Designing a minibinder against ribonuclease VapC

The target is ribonuclease VapC from the Microgenomates group: MKSVLIDTCAYSHLLHKHVLLQEIIENADKVYLSPIVIGELLAGFKKGSREKNNTDILENFIGKFATLCEVTYETAEIYSDVYTKLRKQGAPIPINDVWIAAQCIELGAKLLTFDKHFANIPGLRVWFGASPVCK

The starting binder is: QKDISEAEFLKMLRARFRKDMPVVRRQFPKLSRSEALRLFEREALRFRRKVRARGGTVTADDAELIIDYVFDMLYDQAEEERARQ

Modelled complex:
Amino acid sequence: MKSVLIDTCAYSHLLHKHVLLQEIIENADKVYLSPIVIGELLAGFKKGSREKNNTDILENFIGKFATLCEVTYETAEIYSDVYTKLRKQGAPIPINDVWIAAQCIELGAKLLTFDKHFANIPGLRVWFGASPVCK
Amino acid sequence: QKDISEAEFLKMLRARFRKDMPVVRRQFPKLSRSEALRLFEREALRFRRKVRARGGTVTADDAELIIDYVFDMLYDQAEEERARQ
Repeated sequence: MKSVLIDTCAYSHLLHKHVLLQEIIENADKVYLSPIVIGELLAGFKKGSREKNNTDILENFIGKFATLCEVTYETAEIYSDVYTKLRKQGAPIPINDVWIAAQCIELGAKLLTFDKHFANIPGLRVWFGASPVCK
Repeated sequence: QKDISEAEFLKMLRARFRKDMPVVRRQFPKLSRSEALRLFEREALRFRRKVRARGGTVTADDAELIIDYVFDMLYDQAEEERARQ
């Protein structure tokens, strides 16, 4: 059984018909989308000229393909563990990414991402995509 | 990055297989090294064929992702099989 959590950049690649990502997602038993990622996407849509269209596409994706995951007390416990470990290692990452990682660990899911700094998070299982444009 | 050949893909897979050998031995204790390698190659080539059949190219970085995905899938399946026994 494979559960996948996708980040903001992976979502964008799926919309731009990245064949390998489409195949991975279609073979997953569960596809998760974090409220943190949704917030990042919605904020990004507000900066462009196609907010309504992009929001409609996202809502349709959630309704058809993804399970929205929740931030729980257990998420916060994992977050605190990851955050302190990264700080001790001198390898901090953006706070939103720590929350996304915590949710992924909580769910036992693989994170599908294009951001290599996730490699520094202990306990996180990751599949890295290759795209220099999604930083 | 350019599309890599099947031979180059298998070279990358075999390098990862050698690196992962302690995990492979633990997850598939009843398989010989050659039996395990054939299983991993078969599943990785099957997935590569699915991607290519849809018109996708497979660069070196894509190959890394396919290999990661297939190895994890096989490890997860082995763990699920043991949990059912």

Nothing here is measured in a lab: the structures are predicted, and each outcome is judged by a computed score for the interface.

In the starting binder, L65 rests on the target's L20, I24, L112, W127 and F128, Y69 on I24 and W127, and D72 bonds with K110 and W127, while M73 grazes K2. What happens with L65A, Y69H, D72S and M73H together?

The variant is far inferior by the score, and the starting design remains the baseline. The binder can no longer be placed reliably. Lost hydrophobic bulk and a lost salt bridge are plausible causes, though no single substitution can be blamed.

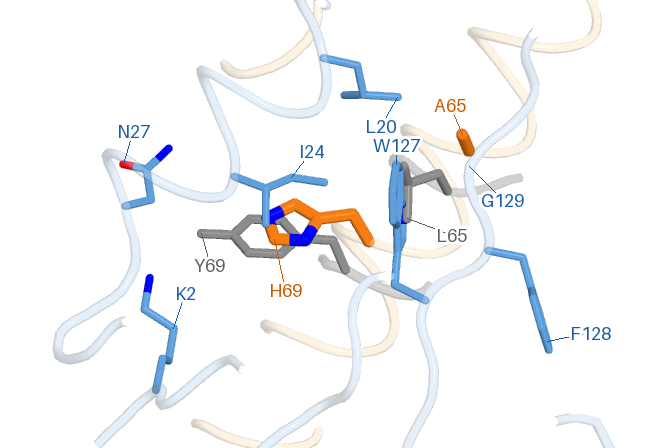
L65A and Y69H near target L20, I24 and W127, with old side chains gray, new ones orange and target residues blue. Only one of the repeated predictions is pictured each time, with dashes for its possible hydrogen bonds; the text follows the consensus of the predictions, so the two can differ.

Binder I66, in helix 3, lies against target L20. What does I66L do?

It is expected to enhance affinity and joins the baseline. Leucine still meets L20, and its different branching may fit there better. Elsewhere, binder K50 gains a salt bridge to target E23, while binder D76 loses one to target R125.

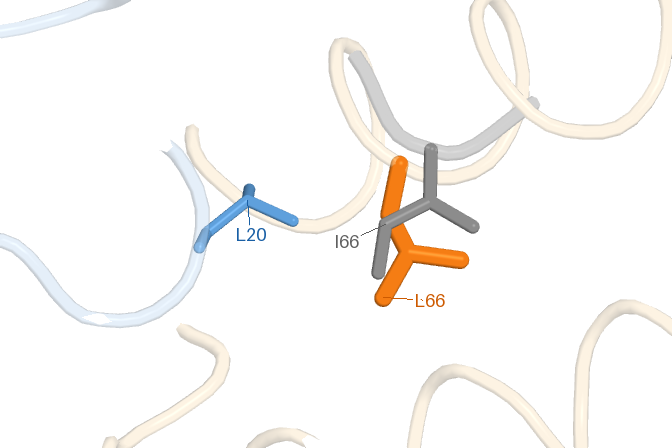
I66L beside target L20.

Binder K50 touches and salt-bridges target E23, T57 has no lasting contact, and D76 skims target M1, K2 and R125. How do K50R, T57I and D76A fare?

The combination is inferior by the score and is dropped. R50 keeps the salt bridge without the packing, I57 makes no stable contact, and A76 just grazes K2. Removing an acid near positive target residues may contribute.

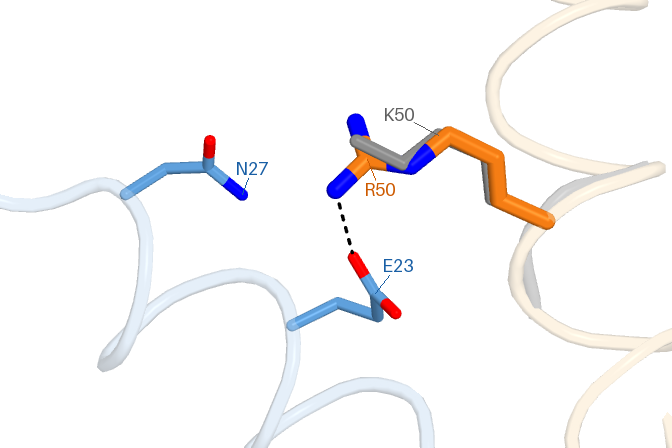
K50R with target E23 and N27.

Binder D61 touches target A130, D62 touches L20, and L65 covers L20, I24, L112 and W127, while E80 has no consistent partner. What follows from D61W, D62E, L65F and E80K?

They are expected to reduce affinity greatly, so the baseline stands. No dependable binding arrangement emerges. The aromatic rings may crowd the interface, but the trial cannot separate them from the other changes.

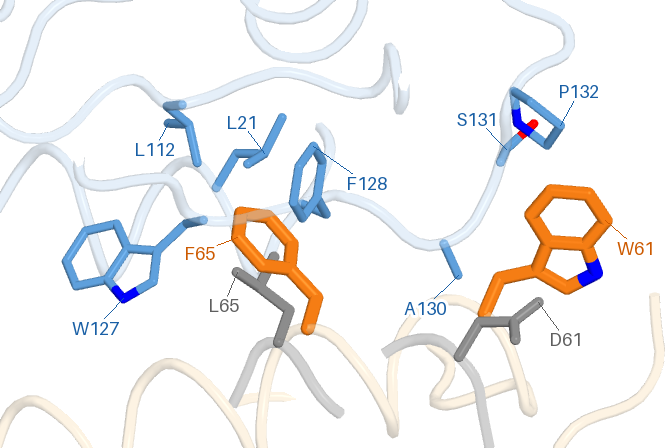
L65F and D61W near target L112, W127, F128 and A130.

Binder D3 and T59 make no lasting target contact, K50 pairs with target E23, and D68 brushes target W127. What is the effect of D3E, K50R, T59P and D68F?

This set is superior by the score and becomes the baseline. F68 settles against W127 and R50 retains the bridge to E23. Binder Y69, M73 and D76 also gain contacts with target N27, K2 and K110, respectively. The added contacts may help, but credit belongs to the group.

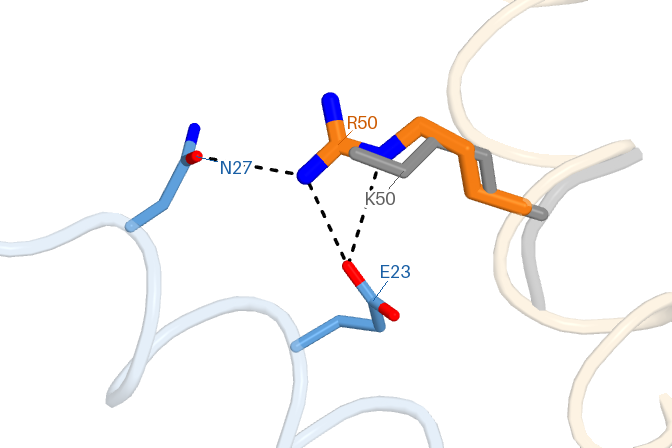
K50R alongside target E23 and N27.

Binder G56 grazes target V19, L66 rests on target L20, and Q77 has no regular partner. What comes of G56M, L66Y and Q77E?

The result is far inferior by the score and is set aside. The binder's placement becomes uncertain, perhaps because tyrosine is too bulky for the space beside L20.

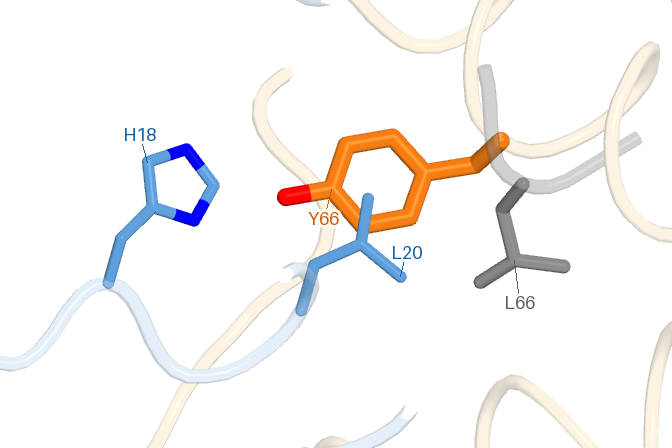
L66Y, overlaid on the earlier design's pose, near target H18 and L20.

Binder R48 and T57 lack stable target contacts, whereas F68 lies on target W127. How do R48M, T57I and F68D, which restores the original aspartate, compare with the baseline?

Together they are expected to enhance affinity, and all are carried forward. M48 has no lasting contact, I57 grazes target L20, and D68 only brushes W127. Binder D62 leaves L20 and hydrogen-bonds to the backbone of target A130, while the recent contacts of Y69 with target N27 and M73 with target K2 disappear. A better-seated loop is one possible reason, and the ring at position 68 appears dispensable.

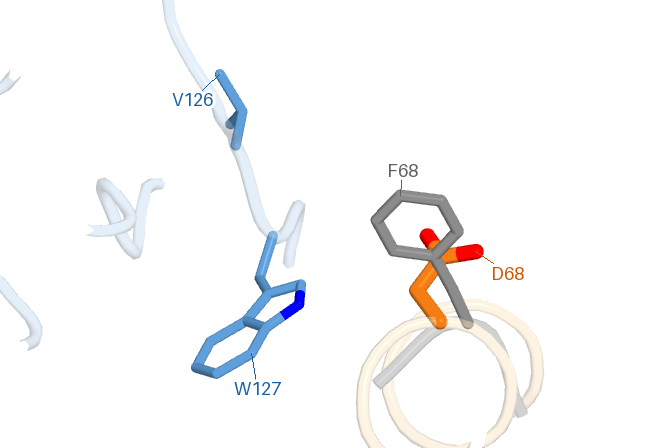
F68D beside target V126 and W127.

Binder I57, in a loop, only just reaches target L20. What does I57Y bring?

It is inferior by the score, so isoleucine stays. Tyrosine finds no lasting partner, and so small a change in contacts does little to explain the result.

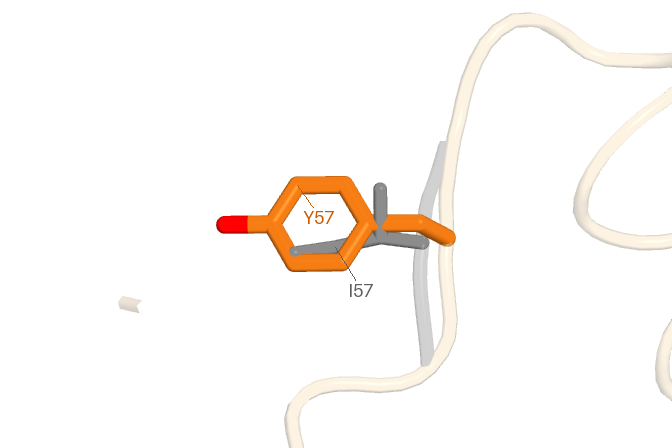
I57Y, with no target residue near enough to draw.

Binder D61 meets target A130, L65 covers L20, I24, W127 and F128, L66 touches L20, and D76 salt-bridges K2. What happens with D61A, L65V, L66F and D76Q?

A large reduction in affinity is expected, and the baseline is unchanged. The prediction settles on no trustworthy complex. Reshaping both leucines probably spoils the hydrophobic fit, and the lost charges may matter too.

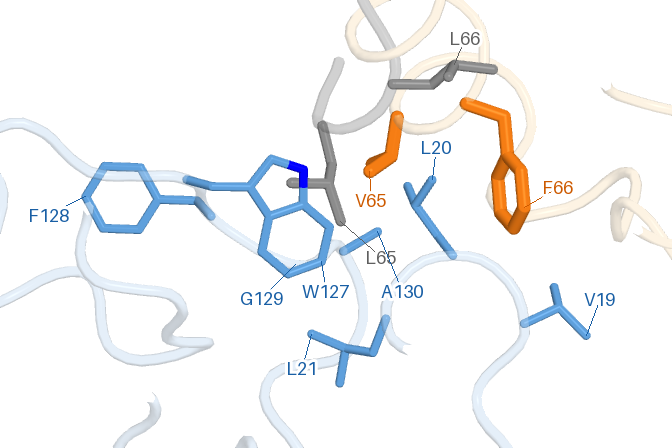
L65V and L66F near target L20, W127 and F128.

Binder R54, in helix 2, leans on target V19, hydrogen-bonds to Q22 and salt-bridges E23 and E26. How does R54V fare?

By the score it is inferior, and arginine is kept. Valine merely skims V19 and E23, although binder M73 picks up a contact with target M1. The likely cost is that a short, uncharged side chain cannot replace arginine's polar bonds.

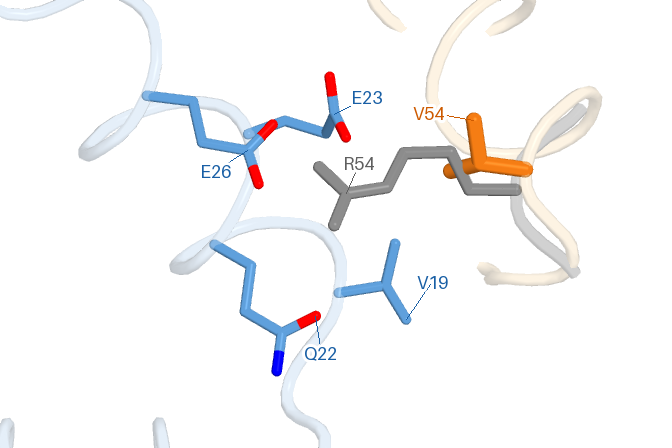
R54V with target V19, Q22, E23 and E26.

Binder L66 sits against target L20. What does L66F do on its own?

It is expected to reduce affinity sharply and is not adopted. This substitution alone leaves the binder without a reliable position, suggesting that the site needs a particular shape as well as hydrophobicity. Crowding here could also have contributed to the earlier sets containing L66Y or L66F.

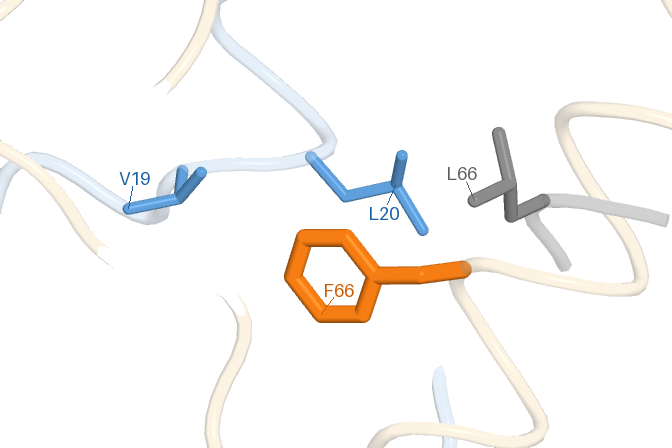
L66F next to target V19 and L20.

Binder loop residue D62 hydrogen-bonds to target H18 and S131 and to the backbone of A130 and S131. What follows from D62Y?

The variant is far inferior by the score, so aspartate remains. Tyrosine lies against target H18, L20, F114, G129 and A130, but the hydrogen bonds vanish, and binder L65 and L66 both lose L20. The ring seems to displace interactions worth more than those it adds.

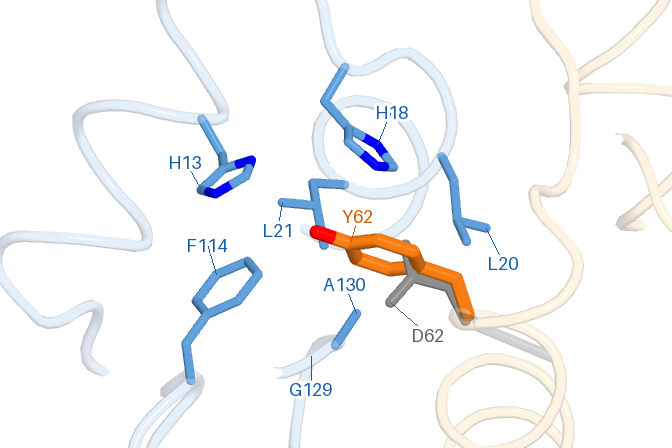
D62Y among target H18, L20, F114, G129 and A130.

Binder F47 covers target L20, E23 and I24, R54 engages V19, Q22, E23 and E26, and D72 bonds with K110 and W127. What is the effect of F47G, R54A and D72P?

They are expected to reduce affinity greatly, and none is retained. No convincing complex is predicted. Each removes an interacting side chain, and glycine and proline may also destabilize helices 2 and 3.

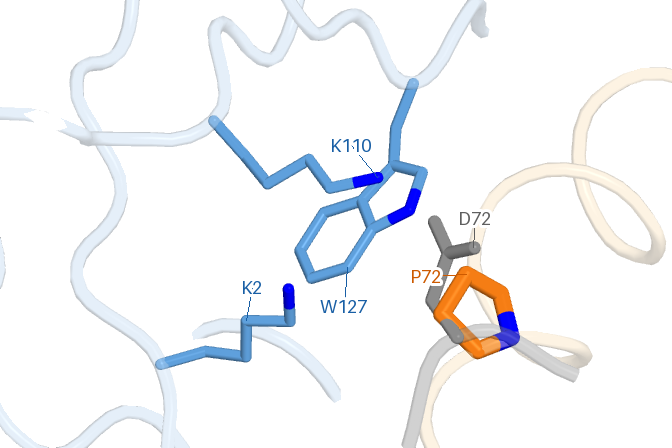
D72P, overlaid on the earlier design's pose, near target K2, K110 and W127.

Binder Q1 grazes target S131 and P132, D61 touches A130, D68 brushes W127, and Y69 rests on I24 and W127. What comes of Q1E, D61Q, D68A and Y69L?

This group is far inferior by the score, leaving the baseline in place. How the binder sits becomes unclear. Loss of the tyrosine ring is a reasonable suspect, though it is not tested alone.

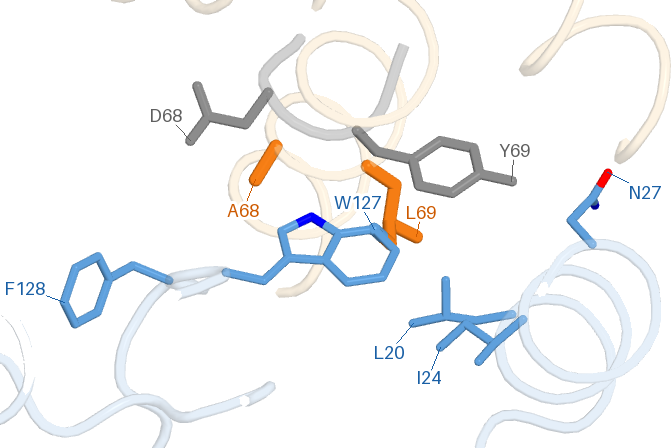
Y69L and D68A near target I24, N27 and W127.

Binder G56 skims target V19, L66 meets L20, Y69 lies on I24 and W127, and D76 pairs with K2. How do G56M, L66V, Y69S and D76V compare with the baseline?

Affinity is expected to be much reduced, and the set is discarded. The prediction offers no firm placement. Smaller side chains at positions 66 and 69 may leave the hydrophobic surface poorly covered, and V76 cannot form a salt bridge.

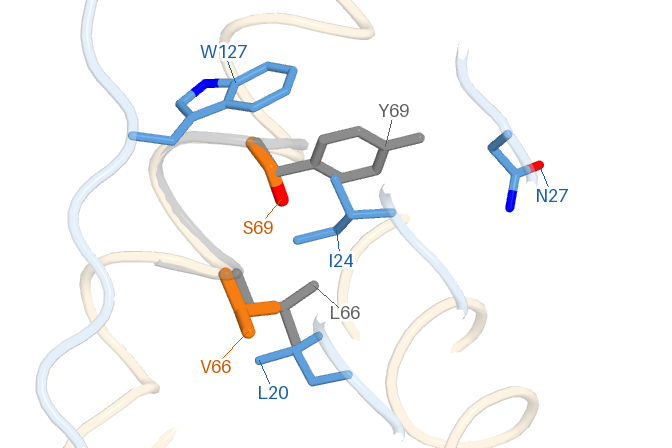
Y69S and L66V, overlaid on the earlier design's pose, near target L20, I24 and W127.

Binder Q1 lightly touches target S131 and P132, R50 salt-bridges E23, and D68 grazes W127. What happens with Q1G, R50I and D68A?

By the score the variant is far inferior, and the baseline holds. G1 has no lasting contact, I50 touches E23 without pairing charges, and A68 still grazes W127. The missing salt bridge is a plausible cause, though the other substitutions may share responsibility.

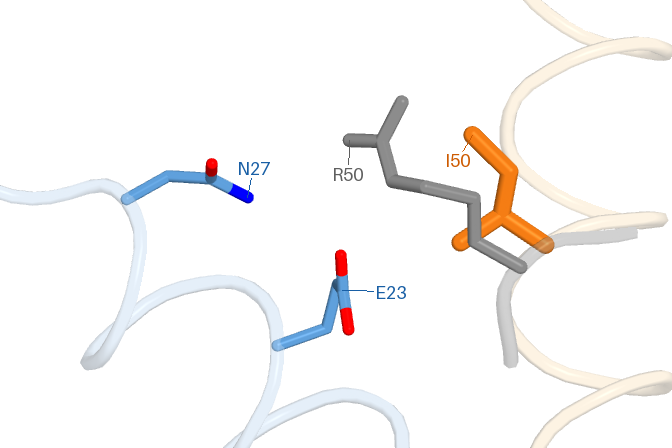
R50I with target E23 and N27.

Binder I57 makes a glancing contact with target L20. What does I57L do?

It is expected to reduce affinity, so isoleucine is retained. L57 has no stable partner, while binder R50 and L65 gain packing against target E23 and L112, respectively. These contacts do not explain the outcome; the loop's shape may suit isoleucine better than leucine or tyrosine.

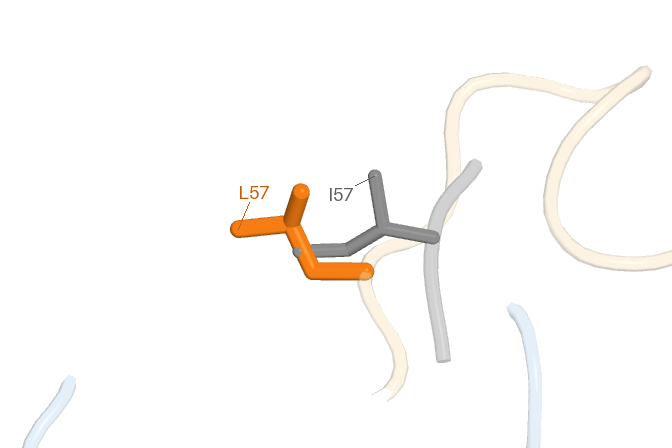
I57L, with no target residue close enough to show.

The best design overall comes from the trial of R48M, T57I and F68D. It differs from the start by D3E, R48M, K50R, T57I, T59P and I66L, is far superior to it by the score, and has a confidently predicted interface.

Its sequence is: QKEISEAEFLKMLRARFRKDMPVVRRQFPKLSRSEALRLFEREALRFMRRVRARGGIVPADDAELLIDYVFDMLYDQAEEERARQ

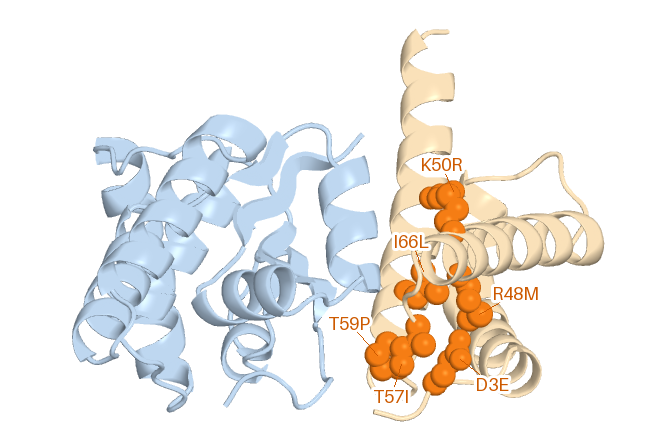
The final complex, with the target pale blue, the binder pale orange and side chains that differ from the start as orange spheres.

For this target, the predictions favor a closely fitted hydrophobic center over L20, I24, W127 and F128. The binder supplies it with aromatic F47 and Y69 and aliphatic V51, L65 and L66. The evidence is most direct at position 66, where leucine outranks isoleucine and far outranks phenylalanine; the others are supported by modelled contacts or grouped substitutions.

Around that center, the predictions favor complementary polar groups: binder R50 and R54 facing target E23, with R54 also reaching E26, and binder D72 and D76 facing target K110 and K2. In the binder's loop they favor isoleucine at 57 and aspartate at 62, which hydrogen-bonds to target H18, A130 and S131. They argue against aromatic bulk at binder positions 57, 62 and 66, against trading salt bridges for nonpolar side chains and, less directly, against reshaping L65, shrinking Y69 or putting helix breakers in the contact helices.